Biochemist: The target is adenosyl-chloride synthase from Altarchaeum, with this sequence: MKSVSIISDLEDFYVVQIFGKIFERCKKHINTFNVRVKNFSIIEACFKIYSLSGLKDVVFVCVVDPGVGTKRKIKIIKTKKNFFIGPDNGIFSLIDENLIEKIIEVSNEQFSPSPTFHGRDIFAVIAGKILNGHKIESFGKEVKEIKRVDLKNKILYIDEFGDIITAINNKKIMAKFGEILKVKIMCKDKKVKIIESKFVRTYADEKEKFVIYKGSSGFLEIAKFKDNAAKILNVKIGDGIKILD

The starting binder is a 126-residue nanobody: EVQLVESGGGVVQPGGSLRLSCAASGFTFSSYTMYWYRQAAGIERELIASISGGGRTFYVDSVKGRFTISRDNSENTMYLQMNSLRAEDTGLYYCAKLGGYYVTVPEGEEDKYNVWGQGTLVTVSS

A model of the two together, with the target as the first chain:
């Protein structure tokens, strides 16, 4: 393993504490990355963990953990490329089951954590030891499953510009460029939004309508030229979304 | 201004055929999915067929195999070829398109924001 990445909803000085604990256990020169997730957002964490899972030789320390100090389990996931450490609360839902080689449920008794900061006191310790060559079986028992939440046909992420990233796979779209697609967004309170979105290569191709295009993450995205699509539509991460035919 | 004008309706015997046309103007026709709806007396309008800008088609089960939707993007016209007509096909036939960039509606009322033509009457009788 050559790299460690924190994926968390934590402020920078908490992230520094996590890195500090990692480097107490690993003295090698390791590339470090920090990825911020909005506070408490399991769905955004799912998207970012999935989007980065194609990297290799990374230990991911995933700290989006609203259930810290409760009965929720801690999992270590080994894939061919990477390791993931975090709460078993649904944040790993988009990791392809066929890519998972091993899952360890952590035995908490070997740690003396703060009840509110398992990311520093458990996850970081495990990450540092993995980077130093320790086998993940030493941290707990092998299990078959992780908690998965159903994200099919949901909004996964909304970026700073208000561009909407959906859970609709790029492979599902059958339209030609320039076609207008009817998109349904499921709001709370028994209301729906019906929008026209032009299927485009780039969002500069259409300046009046919403656009839909194949996103670099492998999911369809919805935007509006020089405007905030999510704010105009008043939609949130987790809202239902599908293309109507 | 968006306009949709249906034509080709008339009286026909059971088993007969009719071809409906929808002439469109005021928008980029080739980009839009176009729809045929019908309305029998005392019944709400029902979707019967659609065709995307790229030519992908959809039919409800009651007309599948008997009706063919098509479009000519160079003439801004959509067609409905209706074969093997039955008495229950009698009604007012409308073409439609999506009427705006977005709308928020109660679930189940999605079609209220379509732009509609005036309709053309099809009567199937002995």
């Amino acid at each position: 393993m050559k790299s460690v990445s924190i994926i968390s909803d934590l402020e920078d000085f908490y992230v520094v504490q996590i890195f500090g604990k990692i480097f107490e256990r690993c003295k090698k020169h390791i590339n470090t990355f920090n990825v911020r997730v909005k506070n408490f957002s399991i769905i955004e964490a799912c998207f970012k963990i999935y989007s980065l899972s194609g990297l290799k030789d990374v230990v991911f320390v995933c700290v989006v953990d609203p259930g810290v100090g409760t009965k929720r389990k801690i999992k270590i996931i080994k894939t061919k490329k990477n390791f993931f450490i975090g709460p078993d609360n649904g944040i790993f839902s988009l990791i392809d089951e066929n890519l998972i080689e091993k899952i360890i449920e952590v035995s908490n008794e070997q740690f003396s954590p703060s009840p509110t900061f398992h990311g520093r006191d458990i996850f970081a310790v495990i990450a540092g030891k993995i980077l130093n060559g320790h086998k993940i079986e030493s941290f707990g028992k092998e299990v078959k499953e992780i908690k998965r939440v159903d994200l099919k046909n949901k909004i996964l992420y909304i970026d700073e510009f208000g561009d909407i990233i959906t859970a609709i796979n790029n492979k599902k779209i059958m339209a030609k460029f320039g076609e207008i697609l009817k998109v349904k967004i499921m709001c709370k309170d028994k209301k729906v939004k019906i929008i026209e979105s032009k299927f485009v290569r780039t969002y500069a191709d259409e300046k009046e309508k919403f656009v839909i295009y194949k996103g670099s993450s492998g999911f369809l995205e919805i935007a509006k030229f020089k405007d905030n699509a999510a704010k105009i539509l008043n939609v949130k991460i987790g809202d239902g979304i599908k293309i109507l035919d | 201004e968006v306009q949709l004008v249906e034509s080709g309706g008339g009286v026909v015997q059971p088993g007969g055929s009719l071809r409906l046309s929808c002439a469109a103007s005021g928008f980029t026709f080739s980009s839009y999915t176009m729809y045929w709806y019908r309305q029998a007396a005392g019944i709400e309008r029902e979707l019967i067929a659609s065709i995307s800008g790229g030519g992908r088609t959809f039919y409800v089960d009651s007309v599948k195999g008997r009706f063919t939707i098509s479009r000519d993007n160079s003439e801004n016209t959509m067609y409905l070829q209706m074969n093997s007509l039955r008495a229950e096909d009698t009604g007012l036939y409308y073409c439609a398109k999506l009427g705006g960039y977005y709308v928020t509606v109660p679930e189940g009322e999605e079609d209220k924001y379509n732009v509609w033509g005036q309709g053309t009457l099809v009567t199937v009788s002995s």

Where do they meet?

Structural biologist: Mainly along the target's strands. Numbering each chain sequentially, without an antibody scheme, the binder's CDR3 residues Y101, V103, V105 and E107 pair backbone to backbone with target E196, I194, V192 and K190. CDR1 lies against target I180, and CDR2 hydrogen-bonds to target E179. None of these binders has been made or assayed; structures and outcomes alike are computed.

Biochemist: Each mutant is built on and compared with the working design, the best so far. Is the L98K and V103I mutant predicted to bind more strongly than the start?

Structural biologist: No, it is predicted to bind more weakly. Binder L98 rests against target K182 and E196, while V103 pairs with the target strand. The mutant has no reliable placement. A lysine beside target K182 might be repelled, but the two substitutions cannot be judged separately.

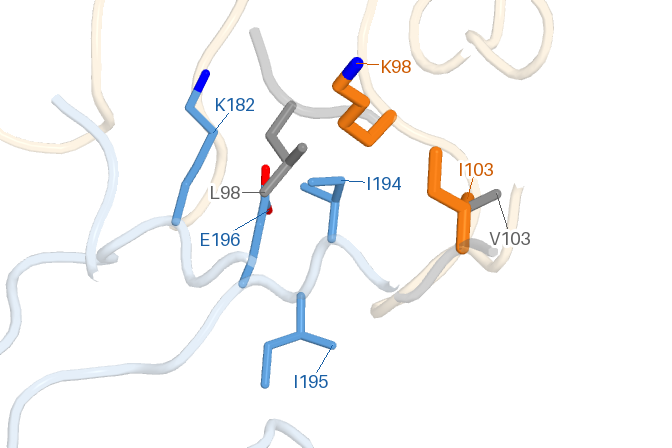
L98K and V103I, with old side chains gray, new ones orange, and target K182, I194, I195 and E196 blue. Dashes in these pictures mark polar contacts in a single prediction; a bond that most other predictions lack is treated as absent in the text.

Biochemist: Is the G99Y and V105Y mutant worse at binding than the working design?

Structural biologist: Yes, it is predicted to be worse. Binder G99 only grazes target E196, and V105 pairs with target V192. The mutant's position is uncertain; two bulky rings may be hard to accommodate where the backbones run so close.

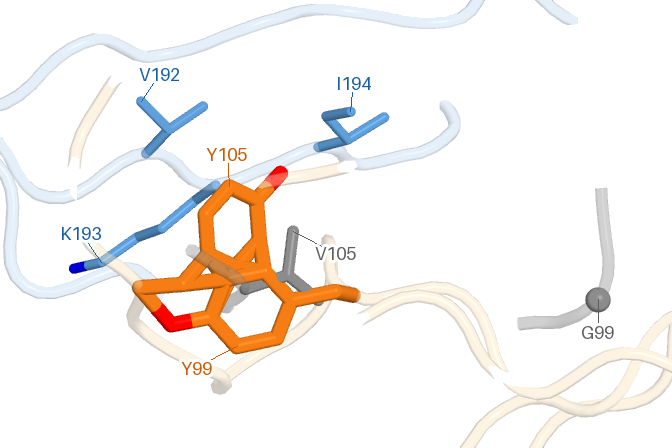
G99Y and V105Y, shown with target V192, K193 and I194.

Biochemist: Do G100A and V103E weaken the interaction?

Structural biologist: No, the modelled interaction tightens, and this becomes the working design. Where glycine merely brushes target E196, alanine packs against target I195 and E196. Binder E103 loses the backbone bond to target I194 and makes little contact. Elsewhere, binder L98 gains a backbone hydrogen bond to target K182, while S31, S52 and G53 lose hydrogen bonds. The added methyl may help, but neither substitution is isolated.

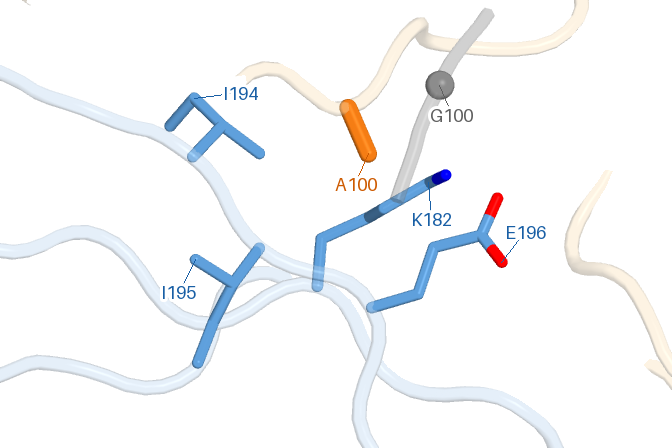
G100A near target I195 and E196, with the old binder laid onto the new pose.

Biochemist: Any binding penalty from Y102I?

Structural biologist: None; it's a predicted bonus, and I102 is carried forward. The tyrosine touches target I195, F210 and L233, whereas isoleucine keeps only L233, on a helix. Binder G53 regains its backbone hydrogen bond to target E179. A smaller hydrophobic side chain may let the loop settle, though the reduced packing does not itself explain the gain.

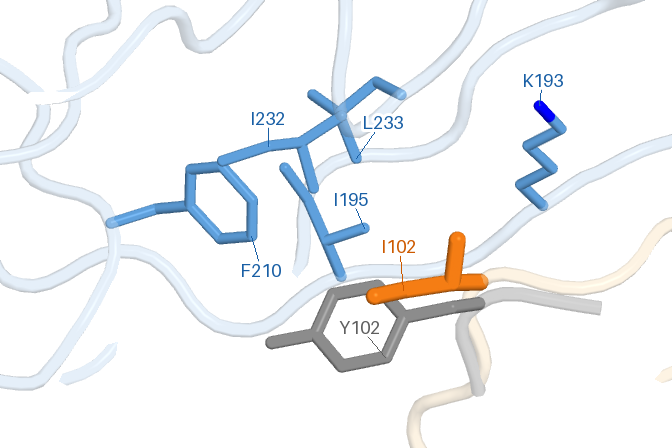
Y102I, shown with target I195, F210 and L233.

Biochemist: For A100S, which way does binding move?

Structural biologist: Sharply downward in the prediction, so alanine stays. Serine hydrogen-bonds to the backbone of target E196 but gives up alanine's contact with target I195. Binder I102 also leaves target L233, and the G53 bond disappears. A hydroxyl seems a poor exchange for nonpolar packing here.

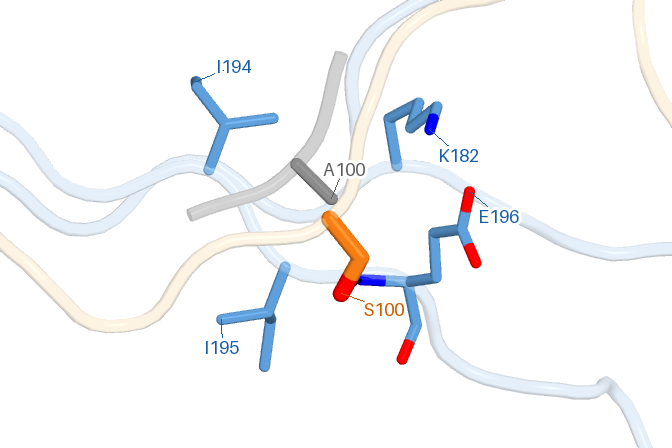
A100S near target I194, I195 and E196.

Biochemist: Is the L98I and T104E mutant predicted to bind more strongly?

Structural biologist: No, the prediction is for much weaker binding. Binder L98 contacts target K182, and T104 lies against target K191 and K193. Glutamate looks suited to those lysines, but the mutant yields no trustworthy complex, so contacts cannot explain the loss.

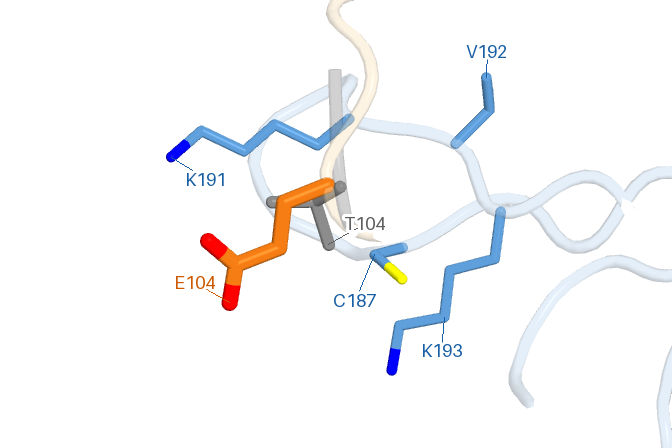
T104E beside target K191, V192 and K193.

Biochemist: Is the G53D and L98F mutant worse than the working design?

Structural biologist: Yes, its computed binding is far worse. The backbone of binder G53 bonds to target E179, and L98 leans on target K182. Their replacements cannot be located with confidence. Aspartate would bring negative charge close to that glutamate, a plausible cost, though phenylalanine may also contribute.

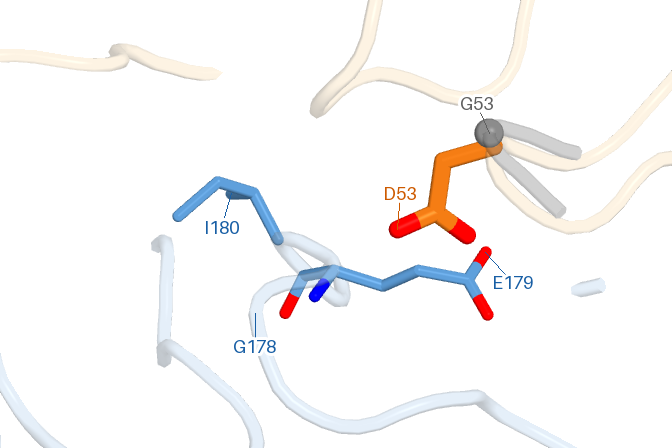
G53D near target G178, E179 and I180, with the mutant laid onto the earlier design's pose.

Biochemist: Do V105F and P106E weaken the interaction?

Structural biologist: Yes, they are predicted to weaken it greatly. Binder V105 pairs with target V192, and P106 skims target K190 and K191. No dependable arrangement emerges for the mutant. Adding bulk while removing proline's constraint could disturb this end of the paired strand.

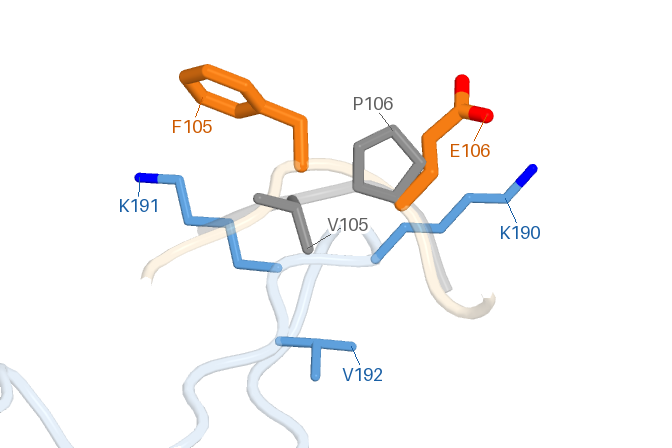
V105F and P106E alongside target K190, K191 and V192.

Biochemist: Any penalty from G99E with T104E?

Structural biologist: Yes, a large predicted penalty. Binder G99 lightly touches target K182 and I194, and T104 meets target K191 and K193. The new contacts are unresolved. Nearby lysines are apparently not enough to make this pair of acids favorable, and glycine's small size or flexibility may matter.

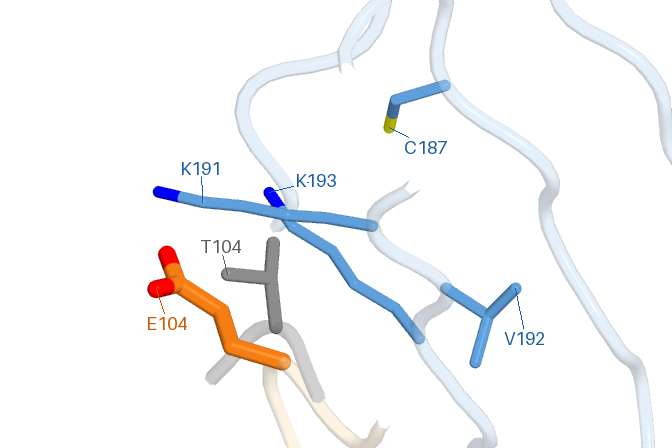
T104E, shown with target C187, K191, V192 and K193.

Biochemist: For P106N, what is the direction of any change?

Structural biologist: Downward: predicted binding deteriorates steeply. Proline has little contact with target K190 and K191, yet with asparagine the binder has no convincing placement. Proline restricts the backbone, so I infer that it helps hold CDR3 in shape.

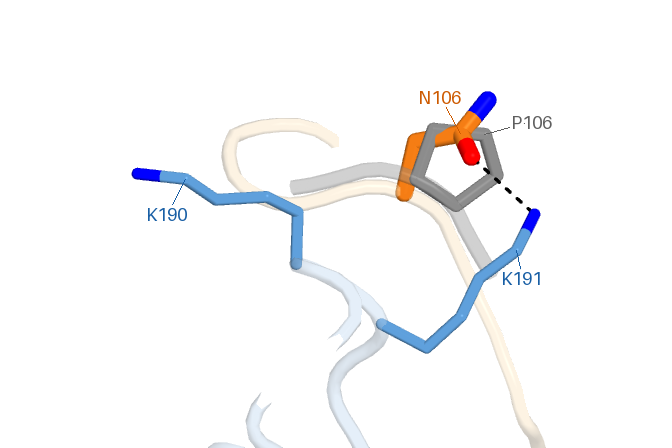
P106N near target K190 and K191.

Biochemist: Is the Y32L and Y101V mutant expected to bind more strongly?

Structural biologist: No, it is expected to bind far more weakly. Binder Y32 packs against target I180 and E196 and hydrogen-bonds to the latter. In this working design, Y101 lies against target K193 and I194, with its backbone paired to I194. The mutant's geometry is uncertain, but replacing both rings probably removes useful contact surface.

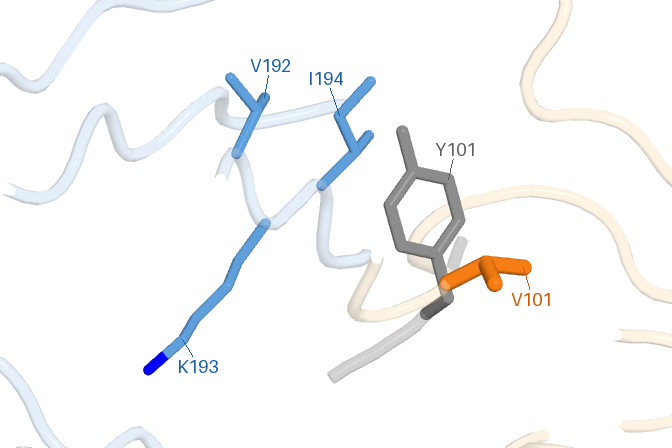
Y101V beside target V192, K193 and I194.

Biochemist: Is P106E alone worse than the working design?

Structural biologist: Yes, far worse by prediction. Proline's light contact with target K190 and K191 again gives way to an ill-defined complex. Both a neutral and an acidic replacement fare badly, supporting a role in loop shape. It also shows that a large loss does not require V105F.

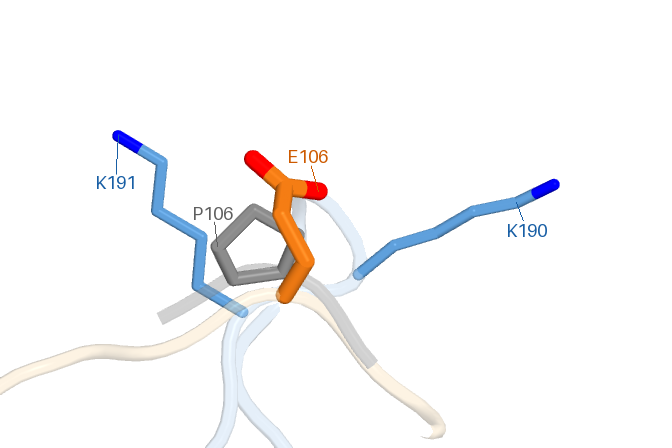
P106E near target K190 and K191.

Biochemist: Do L98W and E103V weaken the interaction?

Structural biologist: No, the modelled interaction tightens greatly, and both enter the working design. Leucine contacts target K182, whereas tryptophan spans target K182, I194 and E196, its broad ring plausibly covering their nonpolar portions. Position 103, back to valine, again pairs with target I194, and binder Y101 again pairs with target E196. Binder Y35 gains a hydrogen bond to target K182, and R56 a salt bridge to target D245. Binder K97 loses a salt bridge to target E196 but also escapes the like charge of target K182. Broader packing and restored strand pairing may both contribute.

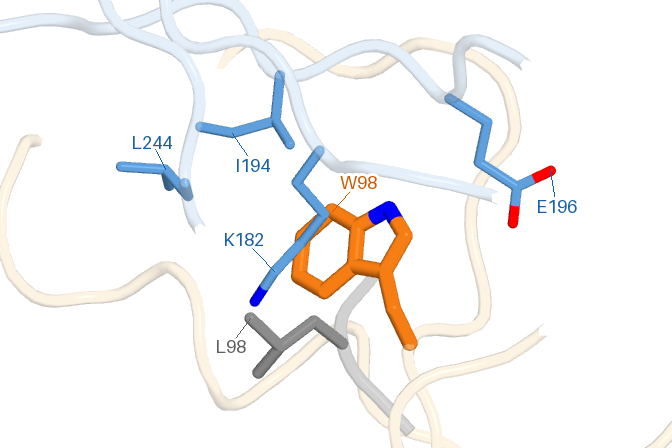
L98W, shown with target K182, I194, E196 and L244.

Biochemist: Any penalty from Y32L with Y101G?

Structural biologist: Yes, a predicted penalty. Binder L32 still touches target I180 but loses tyrosine's packing and hydrogen bond with target E196. Binder Y101 pairs with target E196, rests on target K209 and F210, and hydrogen-bonds to the backbones of target E208 and F210. Glycine retains none of that and only grazes target I194 and I195. Either loss could account for the decline.

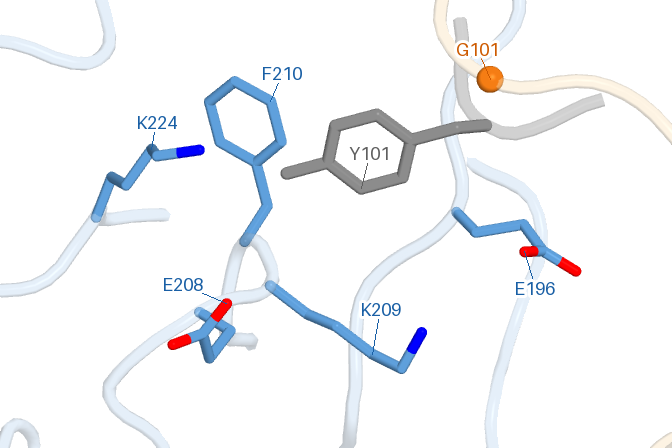
Y101G near target E196, E208, K209 and F210.

Biochemist: For T104E with V105F, which way does binding go?

Structural biologist: Downward: computed binding deteriorates. Position 104 trades packing against target K191 for packing and a salt bridge with target K193. Binder F105 keeps the backbone bond to target V192 and adds contact with target I194. However, binder E107 loses its pairing with target K190, Y101 its bond to target F210, and I102 its contact with target K193. The local gains seem to cost the loop its wider fit.

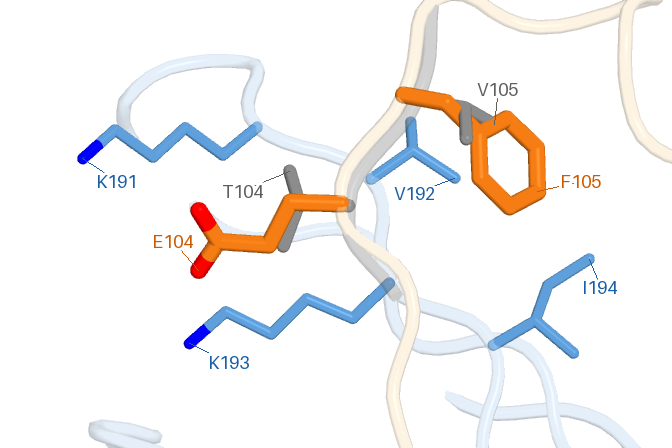
T104E and V105F alongside target K191, V192, K193 and I194.

Biochemist: Is the S31A mutant predicted to bind more strongly?

Structural biologist: No, predicted binding is comparable, and the working design keeps serine. Alanine loses the hydrogen bond to the backbone of target G178 but preserves the backbone pairing with target I180, suggesting that the hydroxyl adds little.

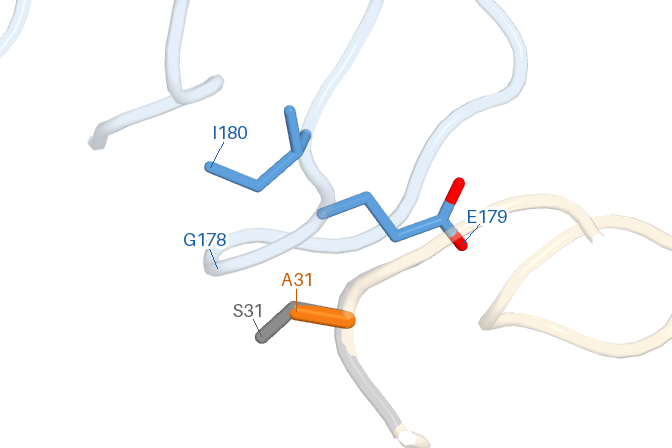
S31A beside target G178, E179 and I180.

Biochemist: Is the Y32F and G53R mutant worse than the working design?

Structural biologist: Yes, it is predicted to be much worse. Binder Y32 hydrogen-bonds to target E196, and G53 just reaches target E179. The mutant cannot be positioned reliably. Phenylalanine lacks the hydroxyl, and arginine may be too bulky despite its complementary charge, but their effects are not separated.

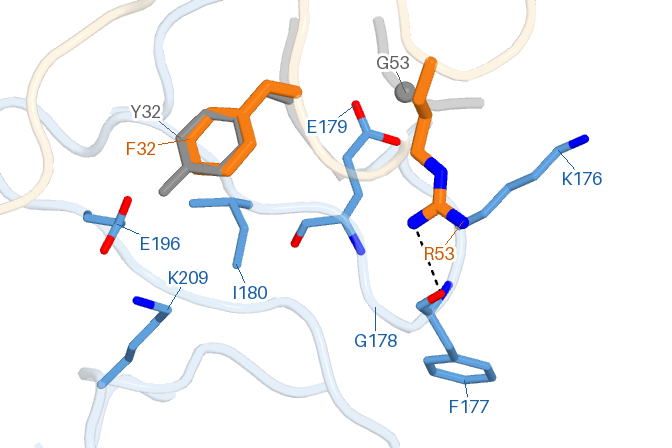
Y32F and G53R, shown with target G178, E179, I180 and E196.

Biochemist: Which design is best overall?

Structural biologist: The one carrying L98W, G100A and Y102I, which is predicted to bind far better than the start: EVQLVESGGGVVQPGGSLRLSCAASGFTFSSYTMYWYRQAAGIERELIASISGGGRTFYVDSVKGRFTISRDNSENTMYLQMNSLRAEDTGLYYCAKWGAYIVTVPEGEEDKYNVWGQGTLVTVSS

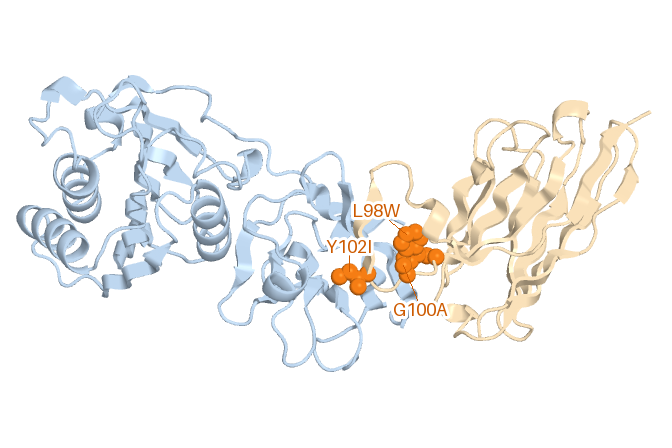
The whole final complex, with the target pale blue, the binder pale orange, and side chains that differ from the start as orange spheres.

Biochemist: What does this target want from a binder?

Structural biologist: The predictions favor a CDR3 that pairs with the target's K190 to E196 stretch through the backbones of binder Y101, V103, V105 and E107. Around that pairing they favor tryptophan at 98 together with valine at 103, small nonpolar alanine at 100, isoleucine over tyrosine at 102, and proline at 106. Binder Y32 and Y101 supply both ring packing and hydrogen bonds. Complementary charges complete the modelled interface, with binder R56 meeting target E179 and D245, and binder E107 and E110 meeting target K184.

The binder's S31 hydroxyl looks dispensable, but the predictions argue against serine at 100 and against asparagine or glutamate at 106. On the less direct evidence of paired substitutions, they also discourage enlarging G53 or G99, replacing Y32 or Y101, and placing glutamate at 104 or an aromatic ring at 105. Overall, they favor preserving the loop's shape and backbone pairing over adding an acid simply because a target lysine is near.